The target is a Cyanovirin-N domain-containing protein from Aspergillus.

Target sequence: MSFQNSACNIYLDSDPGDTDRKTSLQATCNNDQGTGMTSQIKLDEALGNQDGRFSWNGQNFSNTARNVRLGMEGQREPVLHAELQDNSGEYRESEARLGEHVGNIDGQLRWNS

Starting antibody Fv (each chain numbered sequentially, with H: and L: marking heavy and light residues and target residues left unprefixed): VH: QVQLQESGAELVRPGASVKLSCKASGYTFTSHQMNWVKQRPGQGLEWIGNILIVLDRRNYNQKFKDKATLTVDKSSNTAYIQLSSPTSEDSAVYYCTRFDVHTAYWGQGTTLTVSA VL: DIQLTQSPALMSASPGEKVTMTCSASSSVYGLYWYQQKPRSSPKPWIYLISNLASGVPARFSGSGSGTSYSLTISSMEAEDAATYYCQQNGGPPVTFGGGTKLELK

Co-folded model of the target and the binder:
């Protein structure tokens, strides 16, 4: 279910040439044969900003975010951190636990539905 | 059988650009990443950077971003590292390597010597 | 960047002795790995994801740790275990290695 227990090389990536900011999670994920595959999932597809807090089943959080980074809580819990702009225009620190929502299916990062 | 075959030892003069190669076989080259690691004689391992081939993305150690250029040739399953303006500090063994989650595959290493 | 500090840099052990070496990280790591390297050879994967033995690694080896403190232990030293051991973090860029612990047979 959670991707982090079968992955390494876990990075965030932004496309600096886009007119819209995008944040992707990239990893080397074991497939069902034990081989590490390069995979990516676009976090903006399922993660939005609601009044300065991450909102699952939203979208495009990157457009109103700054200082986006990935941290590991405990031994292996991947947590997305960012400052998100609230409705008043102020930036608030917010977190999203990625392991609960992103899995590894046969070497590919996928949303847990 | 994953194999990473690196080019032969190189002796270059300072400033003469050099390009080292790593030919991959035994797997689907484009589905994986390729890393380069430097090891000076009697010293530890330094990661130079990688290329995520299917994504055409490169990540560099900040220390090497102005020294190394990483490229691939997908038709020949070959990865390259080009070192600009080599100095004696660039004399080392250079490894290509693929890091999987439960293992890693390393080339045999290419010794680069930059003579004064 | 996550710096990895290995201790000790050099150690020796007689056959049958328990060996423990450490790898300290400047901040929490996810993907902590160990490699064994012998002279004139490429590093070999030894322990993956903190505590799992790579294929072919003898059961006398173990890995442990959490947060910023990790160790590799050999329950009973054998002559073939003399080598340099490197820890590696591979959870995010840049990939970093420790400076190595050279283990010699006494």
């Amino acid at each position: 279910m959670s991707f982090q227990n079968s992955a390494c090389n876990i990075y965030l990536d932004s496309d600096p040439g886009d007119t819209d900011r995008k944040t992707s999670l990239q990893a080397t994920c074991n497939n069902d044969q034990g081989t590490g595959m390069t995979s990516q999932i676009k976090l903006d597809e399922a993660l939005g900003n609601q009044d300065g807090r991450f909102s699952w089943n939203g979208q495009n959080f990157s457009n109103t975010a700054r200082n986006v980074r990935l941290g590991m809580e405990g031994q292996r819990e991947p947590v997305l951190h960012a400052e998100l702009q609230d409705n008043s225009g102020e930036y608030r620190e917010s977190e999203a636990r990625l392991g609960e929502h992103v899995g590894n299916i046969d070497g590919q990062l996928r949303w847990n539905s | 059988q994953v194999q990473l075959q690196e080019s032969g030892a190189e002796l270059v003069r300072p400033g003469a650009s050099v390009k080292l190669s790593c030919k991959a076989s035994g797997y689907t080259f484009t589905s994986h990443q390729m890393n380069w690691v430097k090891q000076r004689p009697g010293q530890g391992l330094e990661w130079i950077g990688n290329i995520l081939i299917v994504l055409d993305r490169r990540n560099y150690n900040q220390k090497f971003k102005d020294k190394a250029t990483l490229t691939v040739d997908k038709s020949s399953n070959t990865a390259y590292i080009q070192l600009s303006s080599p100095t004696s500090e660039d004399s080392a063994v250079y490894y290509c390597t693929r890091f999987d989650v439960h293992t890693a595959y390393w080339g045999q290493g290419t010794t680069l010597t930059v003579s004064a | 960047d996550i710096q990895l500090t290995q201790s000790p840099a050099l150690m020796s052990a007689s056959p049958g002795e328990k060996v423990t070496m450490t790898c300290s990280a400047s901040s929490s790591v996810y993907g902590l790995y160990w490699y064994q390297q012998k002279p004139r050879s490429s590093p070999k994967p030894w322990i993956y994801l903190i505590s799992n033995l790579a294929s072919g690694v003898p059961a006398r080896f173990s890995g442990s740790g959490s947060g910023t403190s990790y160790s590799l232990t050999i329950s009973s030293m054998e002559a073939e275990d003399a080598a340099t051991y490197y820890c590696q973090q591979n959870g995010g860029p840049p990939v970093t290695f420790g400076g190595g612990t050279k283990l010699e047979l006494k």

Every structure and every effect on binding described here is a computational prediction, not a measurement.

Does H:D100N leave binding unchanged?

No, predicted binding goes down. In the starting design, H:Asp100 of CDR-H3 rests against Gly36 and hydrogen-bonds to its backbone. Asparagine is nearly the same size but neutral, which suggests that the carboxylate matters here. The variant cannot be placed reliably on the target, and the starting design remains the parent sequence.

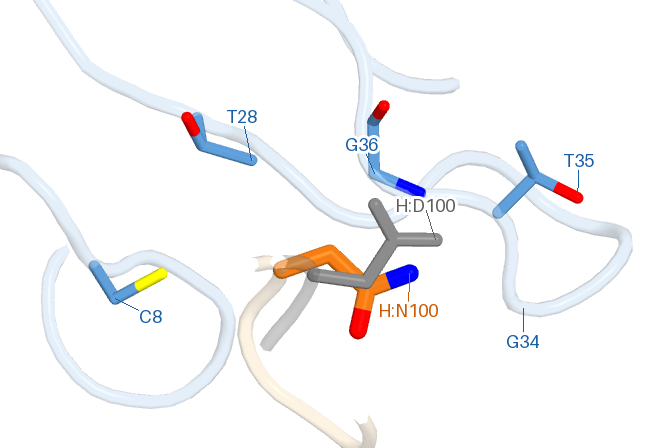
H:D100N is overlaid on the parent's pose near Thr35 and Gly36, with the old side chain gray, the new one orange and target residues blue. Each close-up shows one of several predicted models, with close polar atoms joined by dashes; the description keeps to bonds found in a majority of the models.

Does L:S28I weaken or strengthen the association with the target?

It is predicted to weaken it. L:Ser28 in CDR-L1 only grazes Met72. Isoleucine puts a larger, nonpolar group at this edge, but no dependable structure emerges, and so faint an original contact does not explain the loss. Serine stays.

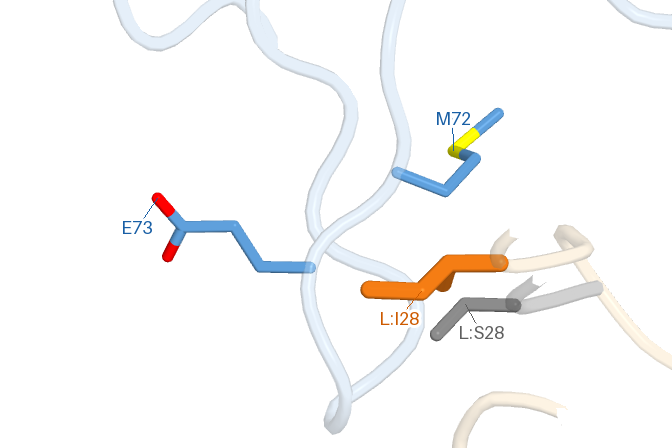
L:S28I is shown with Met72 and Glu73.

Does H:L52Y make the binder stick better to the target?

No, it makes computed binding worse. H:Leu52 in CDR-H2 lies against Thr38. Tyrosine's long, rigid ring may not fit where leucine does, although the variant's placement is too uncertain to confirm that. The parent sequence keeps leucine.

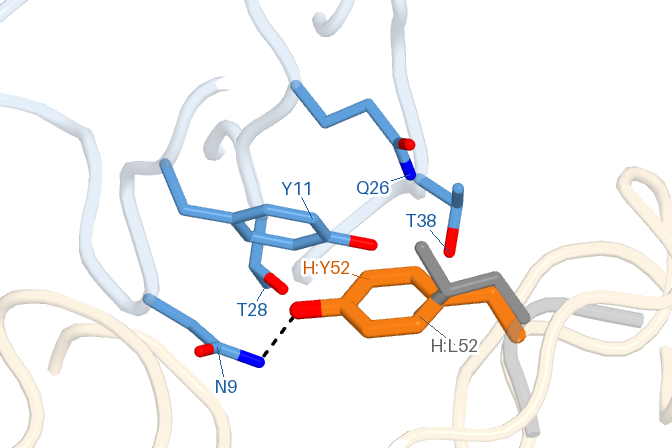
H:L52Y is shown with Tyr11, Gln26, Thr28 and Thr38.

Is L:Y30N + L:G92A better, worse or the same as the parent sequence for binding?

Worse, by prediction. L:Tyr30 in CDR-L1 contacts Gln4, Ile10, Met72 and Arg76, while L:Gly92 in CDR-L3 just brushes Ile10 and Tyr11. Asparagine gives up a broad aromatic surface, and alanine adds a methyl group that restricts the backbone. Either could be responsible, and the variant yields no trustworthy pose. Neither mutation is kept.

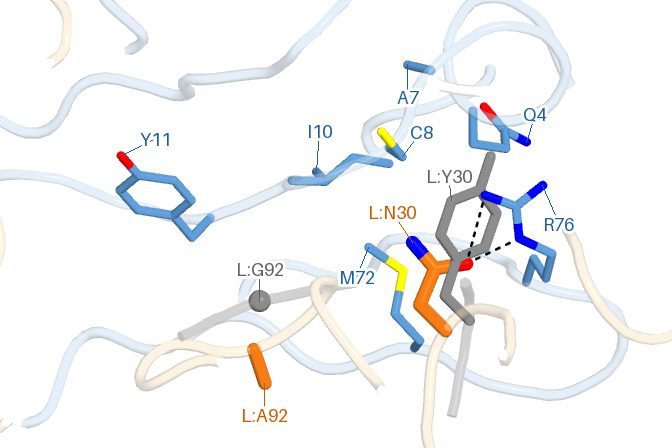
L:Y30N + L:G92A is shown with Gln4, Ile10, Tyr11, Met72 and Arg76.

Does H:V101D leave binding where it is?

No, modelled binding falls. H:Val101 in CDR-H3 nestles among Ser6, Ala7, Cys8, Thr28 and Asn30. The aspartate's contacts cannot be assigned with confidence, but stripping water from a charged group to fit this snug site is probably costly. Valine is retained.

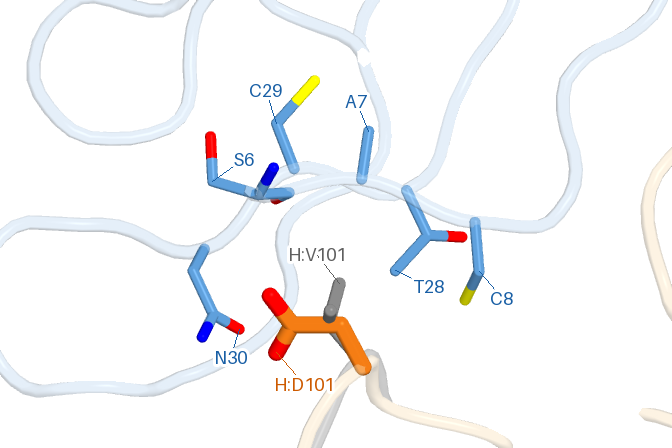
H:V101D is overlaid on the parent's pose among Ser6, Ala7, Cys8, Thr28 and Asn30.

Does L:Y30W loosen or tighten the binder's hold on the target?

It tightens the predicted hold. Tryptophan keeps the tyrosine's contacts with Ile10, Met72 and Arg76, leaves Gln4, and reaches Leu70, Glu77 and Pro78. A hydrogen bond involving the backbone also forms with Arg76. The larger ring system seems to cover this partly hydrophobic patch better, even though H:Asp100 loses its packing against Gly36. L:Y30W joins the parent sequence.

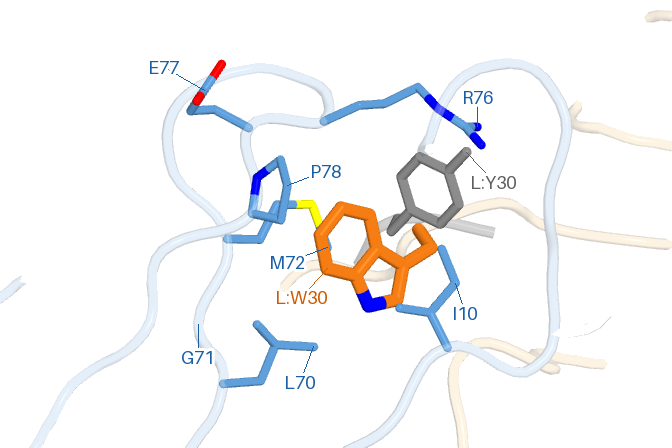
L:Y30W is shown with Ile10, Leu70, Met72, Arg76, Glu77 and Pro78.

Would you expect L:G92Y to help the binder stick?

No, predicted binding becomes far worse. L:Gly92 sits in light contact with Asn9, Ile10 and Tyr11. A bulky ring may crowd that stretch, or the loop may need glycine's flexibility. With no reliable model of the bound variant, both remain guesses. Glycine stays.

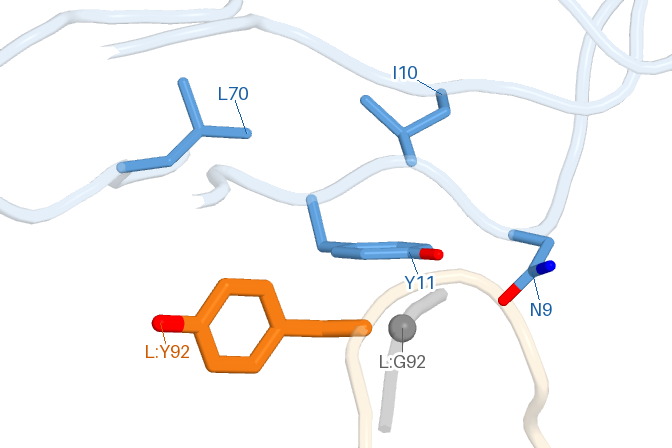
L:G92Y is overlaid on the parent's pose near Asn9, Ile10, Tyr11 and Leu70.

Does H:F99Q bind better than the parent sequence, worse, or the same?

Better, in the computation. H:Phe99 in CDR-H3 only skims Cys8 and Thr28. Glutamine does likewise while also brushing Asn9, and neighbouring H:Asp100 settles back against Gly36. A flexible, polar side chain may suit these surroundings better than a phenyl ring, though such small contact changes explain the gain only in part. The mutation is carried forward.

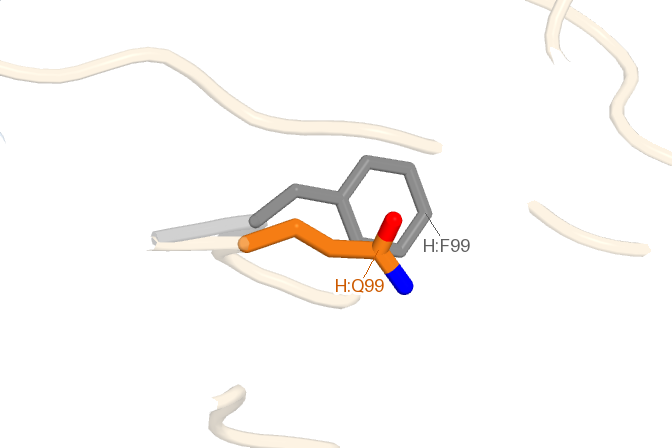
H:F99Q is shown with no target residue near enough to be drawn.

Is binding unchanged by H:H32E?

No, computed binding drops sharply. H:His32 in CDR-H1 hydrogen-bonds to the backbone of Gly36, whereas glutamate merely leans on that residue. Histidine can donate a hydrogen bond and a carboxylate cannot, which may be the key difference. Elsewhere, L:Asn90 gains packing against Asn9, but H:Leu52 and H:Asn59 lose theirs against Tyr11, as does H:Leu55 against Gln26. Histidine is retained.

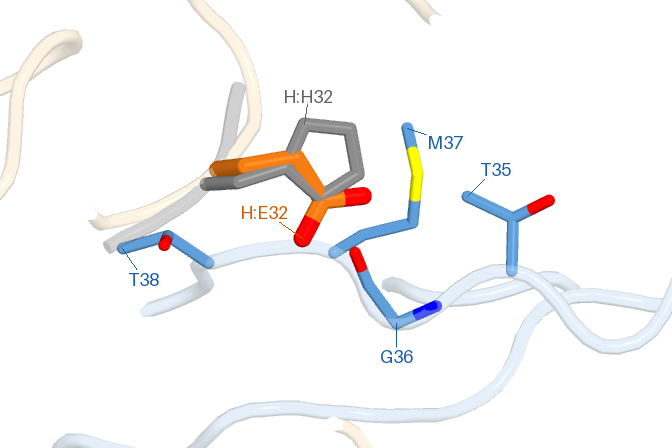
H:H32E is shown with Thr35, Gly36, Met37 and Thr38.

Does H:R98K weaken or strengthen the association?

Neither, as predicted binding is about the same. Both positively charged residues make only glancing contact with Thr35 and Gly36 from the base of CDR-H3. H:His32 gains packing with Thr35 and Met37, and H:Asp100 with Thr35, while CDR-H2 gives up some with Tyr11, Asp13 and Gln26. These shifts may offset each other, and the parent sequence stands.

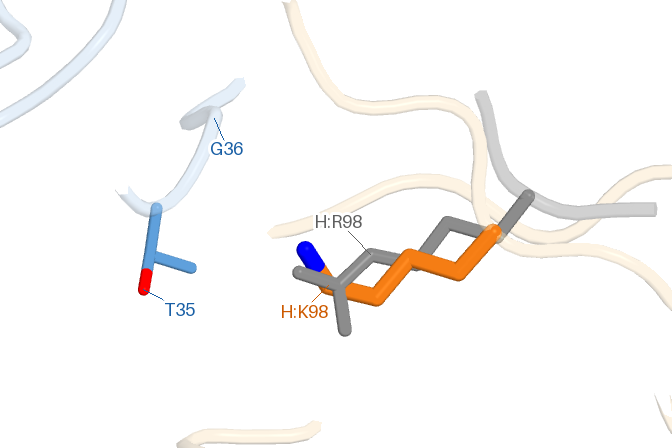
H:R98K is shown with Thr35 and Gly36.

In your view, does H:N50P + L:V95T make the binder stick better?

No, modelled binding stays roughly level. H:Asn50 in CDR-H2 hydrogen-bonds to Tyr11, which proline only grazes. In CDR-L3, threonine is as marginal to Asn9 as L:Val95 is. H:Gln33 gains a backbone hydrogen bond with Thr38, while some packing against Tyr11, Asp13 and Thr28 disappears. The H:Asn50 bond thus appears dispensable, at least in this pairing. Neither mutation is adopted.

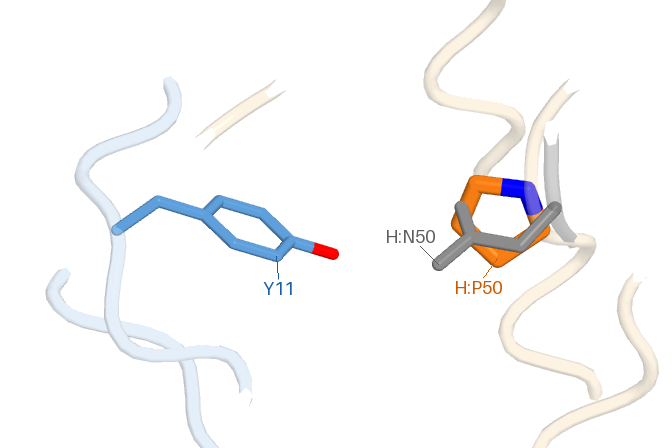
H:N50P is shown with Tyr11.

Is H:H102D + L:W30F better, worse or the same for binding?

Better, according to the prediction. In the current parent, L:Trp30 contacts Ile10, Met72 and Arg76. Phenylalanine fits against Ile10, Leu70, Gly71, Met72 and Pro78, with a backbone hydrogen bond to Arg76. In CDR-H3, the hydrogen bond from H:His102 to Asn30 is lost, and aspartate scarcely reaches Gly34.

L:Asn90 also rearranges its hydrogen bonding with Asn9 and presses against it, while packing fades between H:Arg57 and Asp13 and between H:Val101 and Thr28. A compact, nonpolar ring plausibly suits the patch around Met72, but this step cannot assign the gain to either mutation. Both enter the parent sequence.

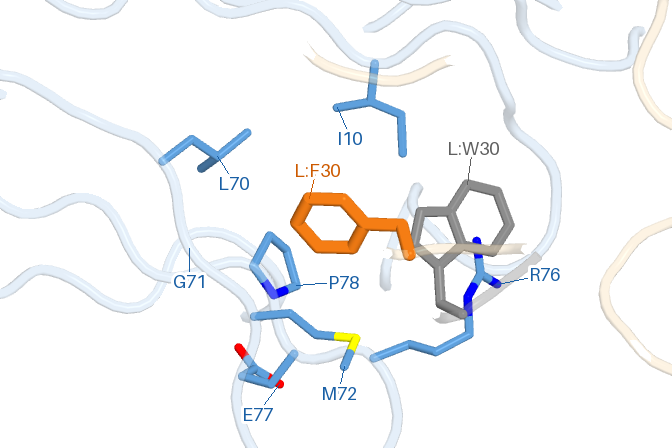
L:W30F is shown with Ile10, Leu70, Gly71, Met72, Arg76 and Pro78.

Does H:V101I leave binding unchanged?

Yes, predicted binding is essentially unchanged. Isoleucine keeps valine's contacts with Ser6, Ala7, Cys8 and Asn30 and adds Thr28, while H:Asp100 loses packing against Gly36. The site seems to accept a slightly larger branched, nonpolar side chain without rewarding it. Valine stays.

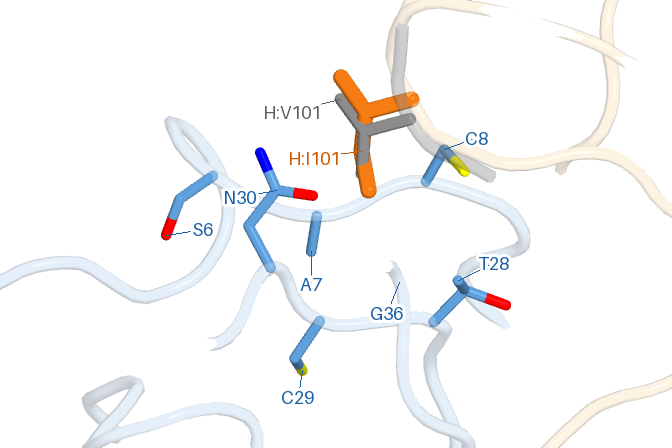
H:V101I is shown with Ser6, Ala7, Cys8, Thr28 and Asn30.

Does L:G91Y weaken or strengthen the binder's grip?

It weakens the computed grip. L:Gly91 in CDR-L3 lightly touches Ile10 and Tyr11. Tyrosine lies against Met72 and forms a backbone-to-backbone hydrogen bond with Ile10. L:Phe30 trades packing against Leu70 for Arg76, H:Arg57 regains packing with Asp13, and L:Asn90 alters its bond to Asn9. The new ring may disturb L:Phe30, but the contacts alone do not clearly explain the loss. Glycine is kept.

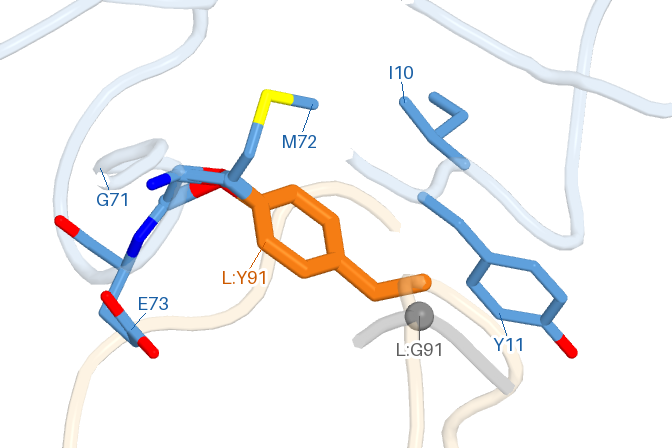
L:G91Y is shown with Ile10, Tyr11, Gly71 and Met72.

Does H:I53L + L:G91Y make the binder stick better?

No, it makes predicted binding much worse. Neither H:Ile53 in CDR-H2 nor its replacement has a consistent target contact. Where L:Gly91 only skims Ile10 and Tyr11, tyrosine now rests on Leu70 and hydrogen-bonds to the backbones of Leu70 and Gly71. L:Phe30 again loses Leu70, and H:Asn50 and H:Asn59 lose their interactions with Tyr11, although packing is gained at Gln4, Cys8 and Asp13. L:G91Y is unfavorable alone, and H:I53L may add to the cost indirectly by reshaping its loop. Neither is kept.

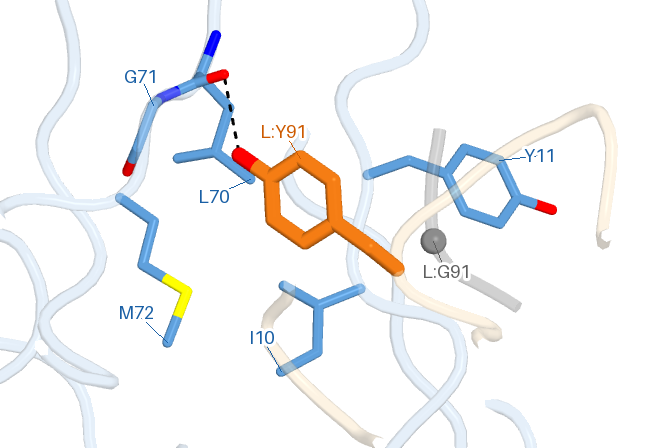
L:G91Y is shown with Ile10, Tyr11, Leu70, Gly71 and Met72.

Which design comes out best overall?

It is the one carrying H:F99Q + H:H102D + L:Y30F relative to the start. It is predicted to bind far better than the starting design, with moderate confidence in its modelled interface.

Final sequence: VH: QVQLQESGAELVRPGASVKLSCKASGYTFTSHQMNWVKQRPGQGLEWIGNILIVLDRRNYNQKFKDKATLTVDKSSNTAYIQLSSPTSEDSAVYYCTRQDVDTAYWGQGTTLTVSA VL: DIQLTQSPALMSASPGEKVTMTCSASSSVFGLYWYQQKPRSSPKPWIYLISNLASGVPARFSGSGSGTSYSLTISSMEAEDAATYYCQQNGGPPVTFGGGTKLELK

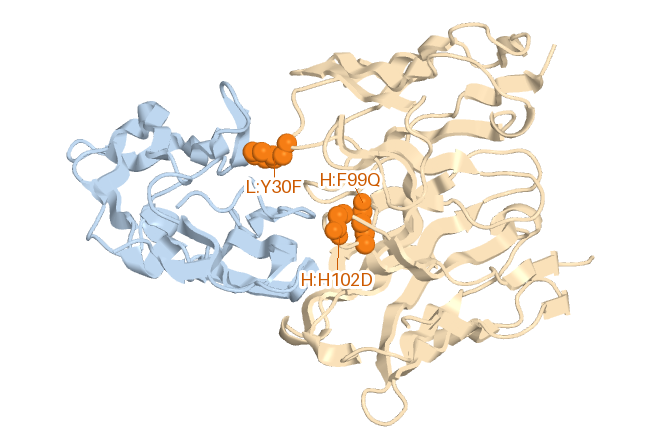
The whole final complex is shown with the target pale blue, the binder pale orange and the side chains changed by H:F99Q + H:H102D + L:Y30F as orange spheres.

What does this target want from a binder?

On the light chain, the predictions favor an aromatic ring at L:30 against Ile10, Leu70, Met72 and Pro78. Tryptophan outperforms tyrosine, and phenylalanine paired with H:Asp102 does better still. L:Asn90 supplies hydrogen bonds to Asn9, and L:91 and L:92 fare best as glycines.

On the heavy chain, they favor H:His32 and H:Asp100 bonding to the Gly36 backbone, valine or isoleucine at H:101, and glutamine over phenylalanine at H:99. In the model, the aliphatic H:Leu52, H:Val54 and H:Leu55 cover Tyr11, Gln26, Thr38 and Gln40, H:Ser31 pairs backbones with Thr38, and H:Arg57 forms a salt bridge with Asp13.

The predictions argue against negative charge at H:32 or H:101, asparagine at H:100, isoleucine at L:28, and tyrosine at H:52, L:91 or L:92.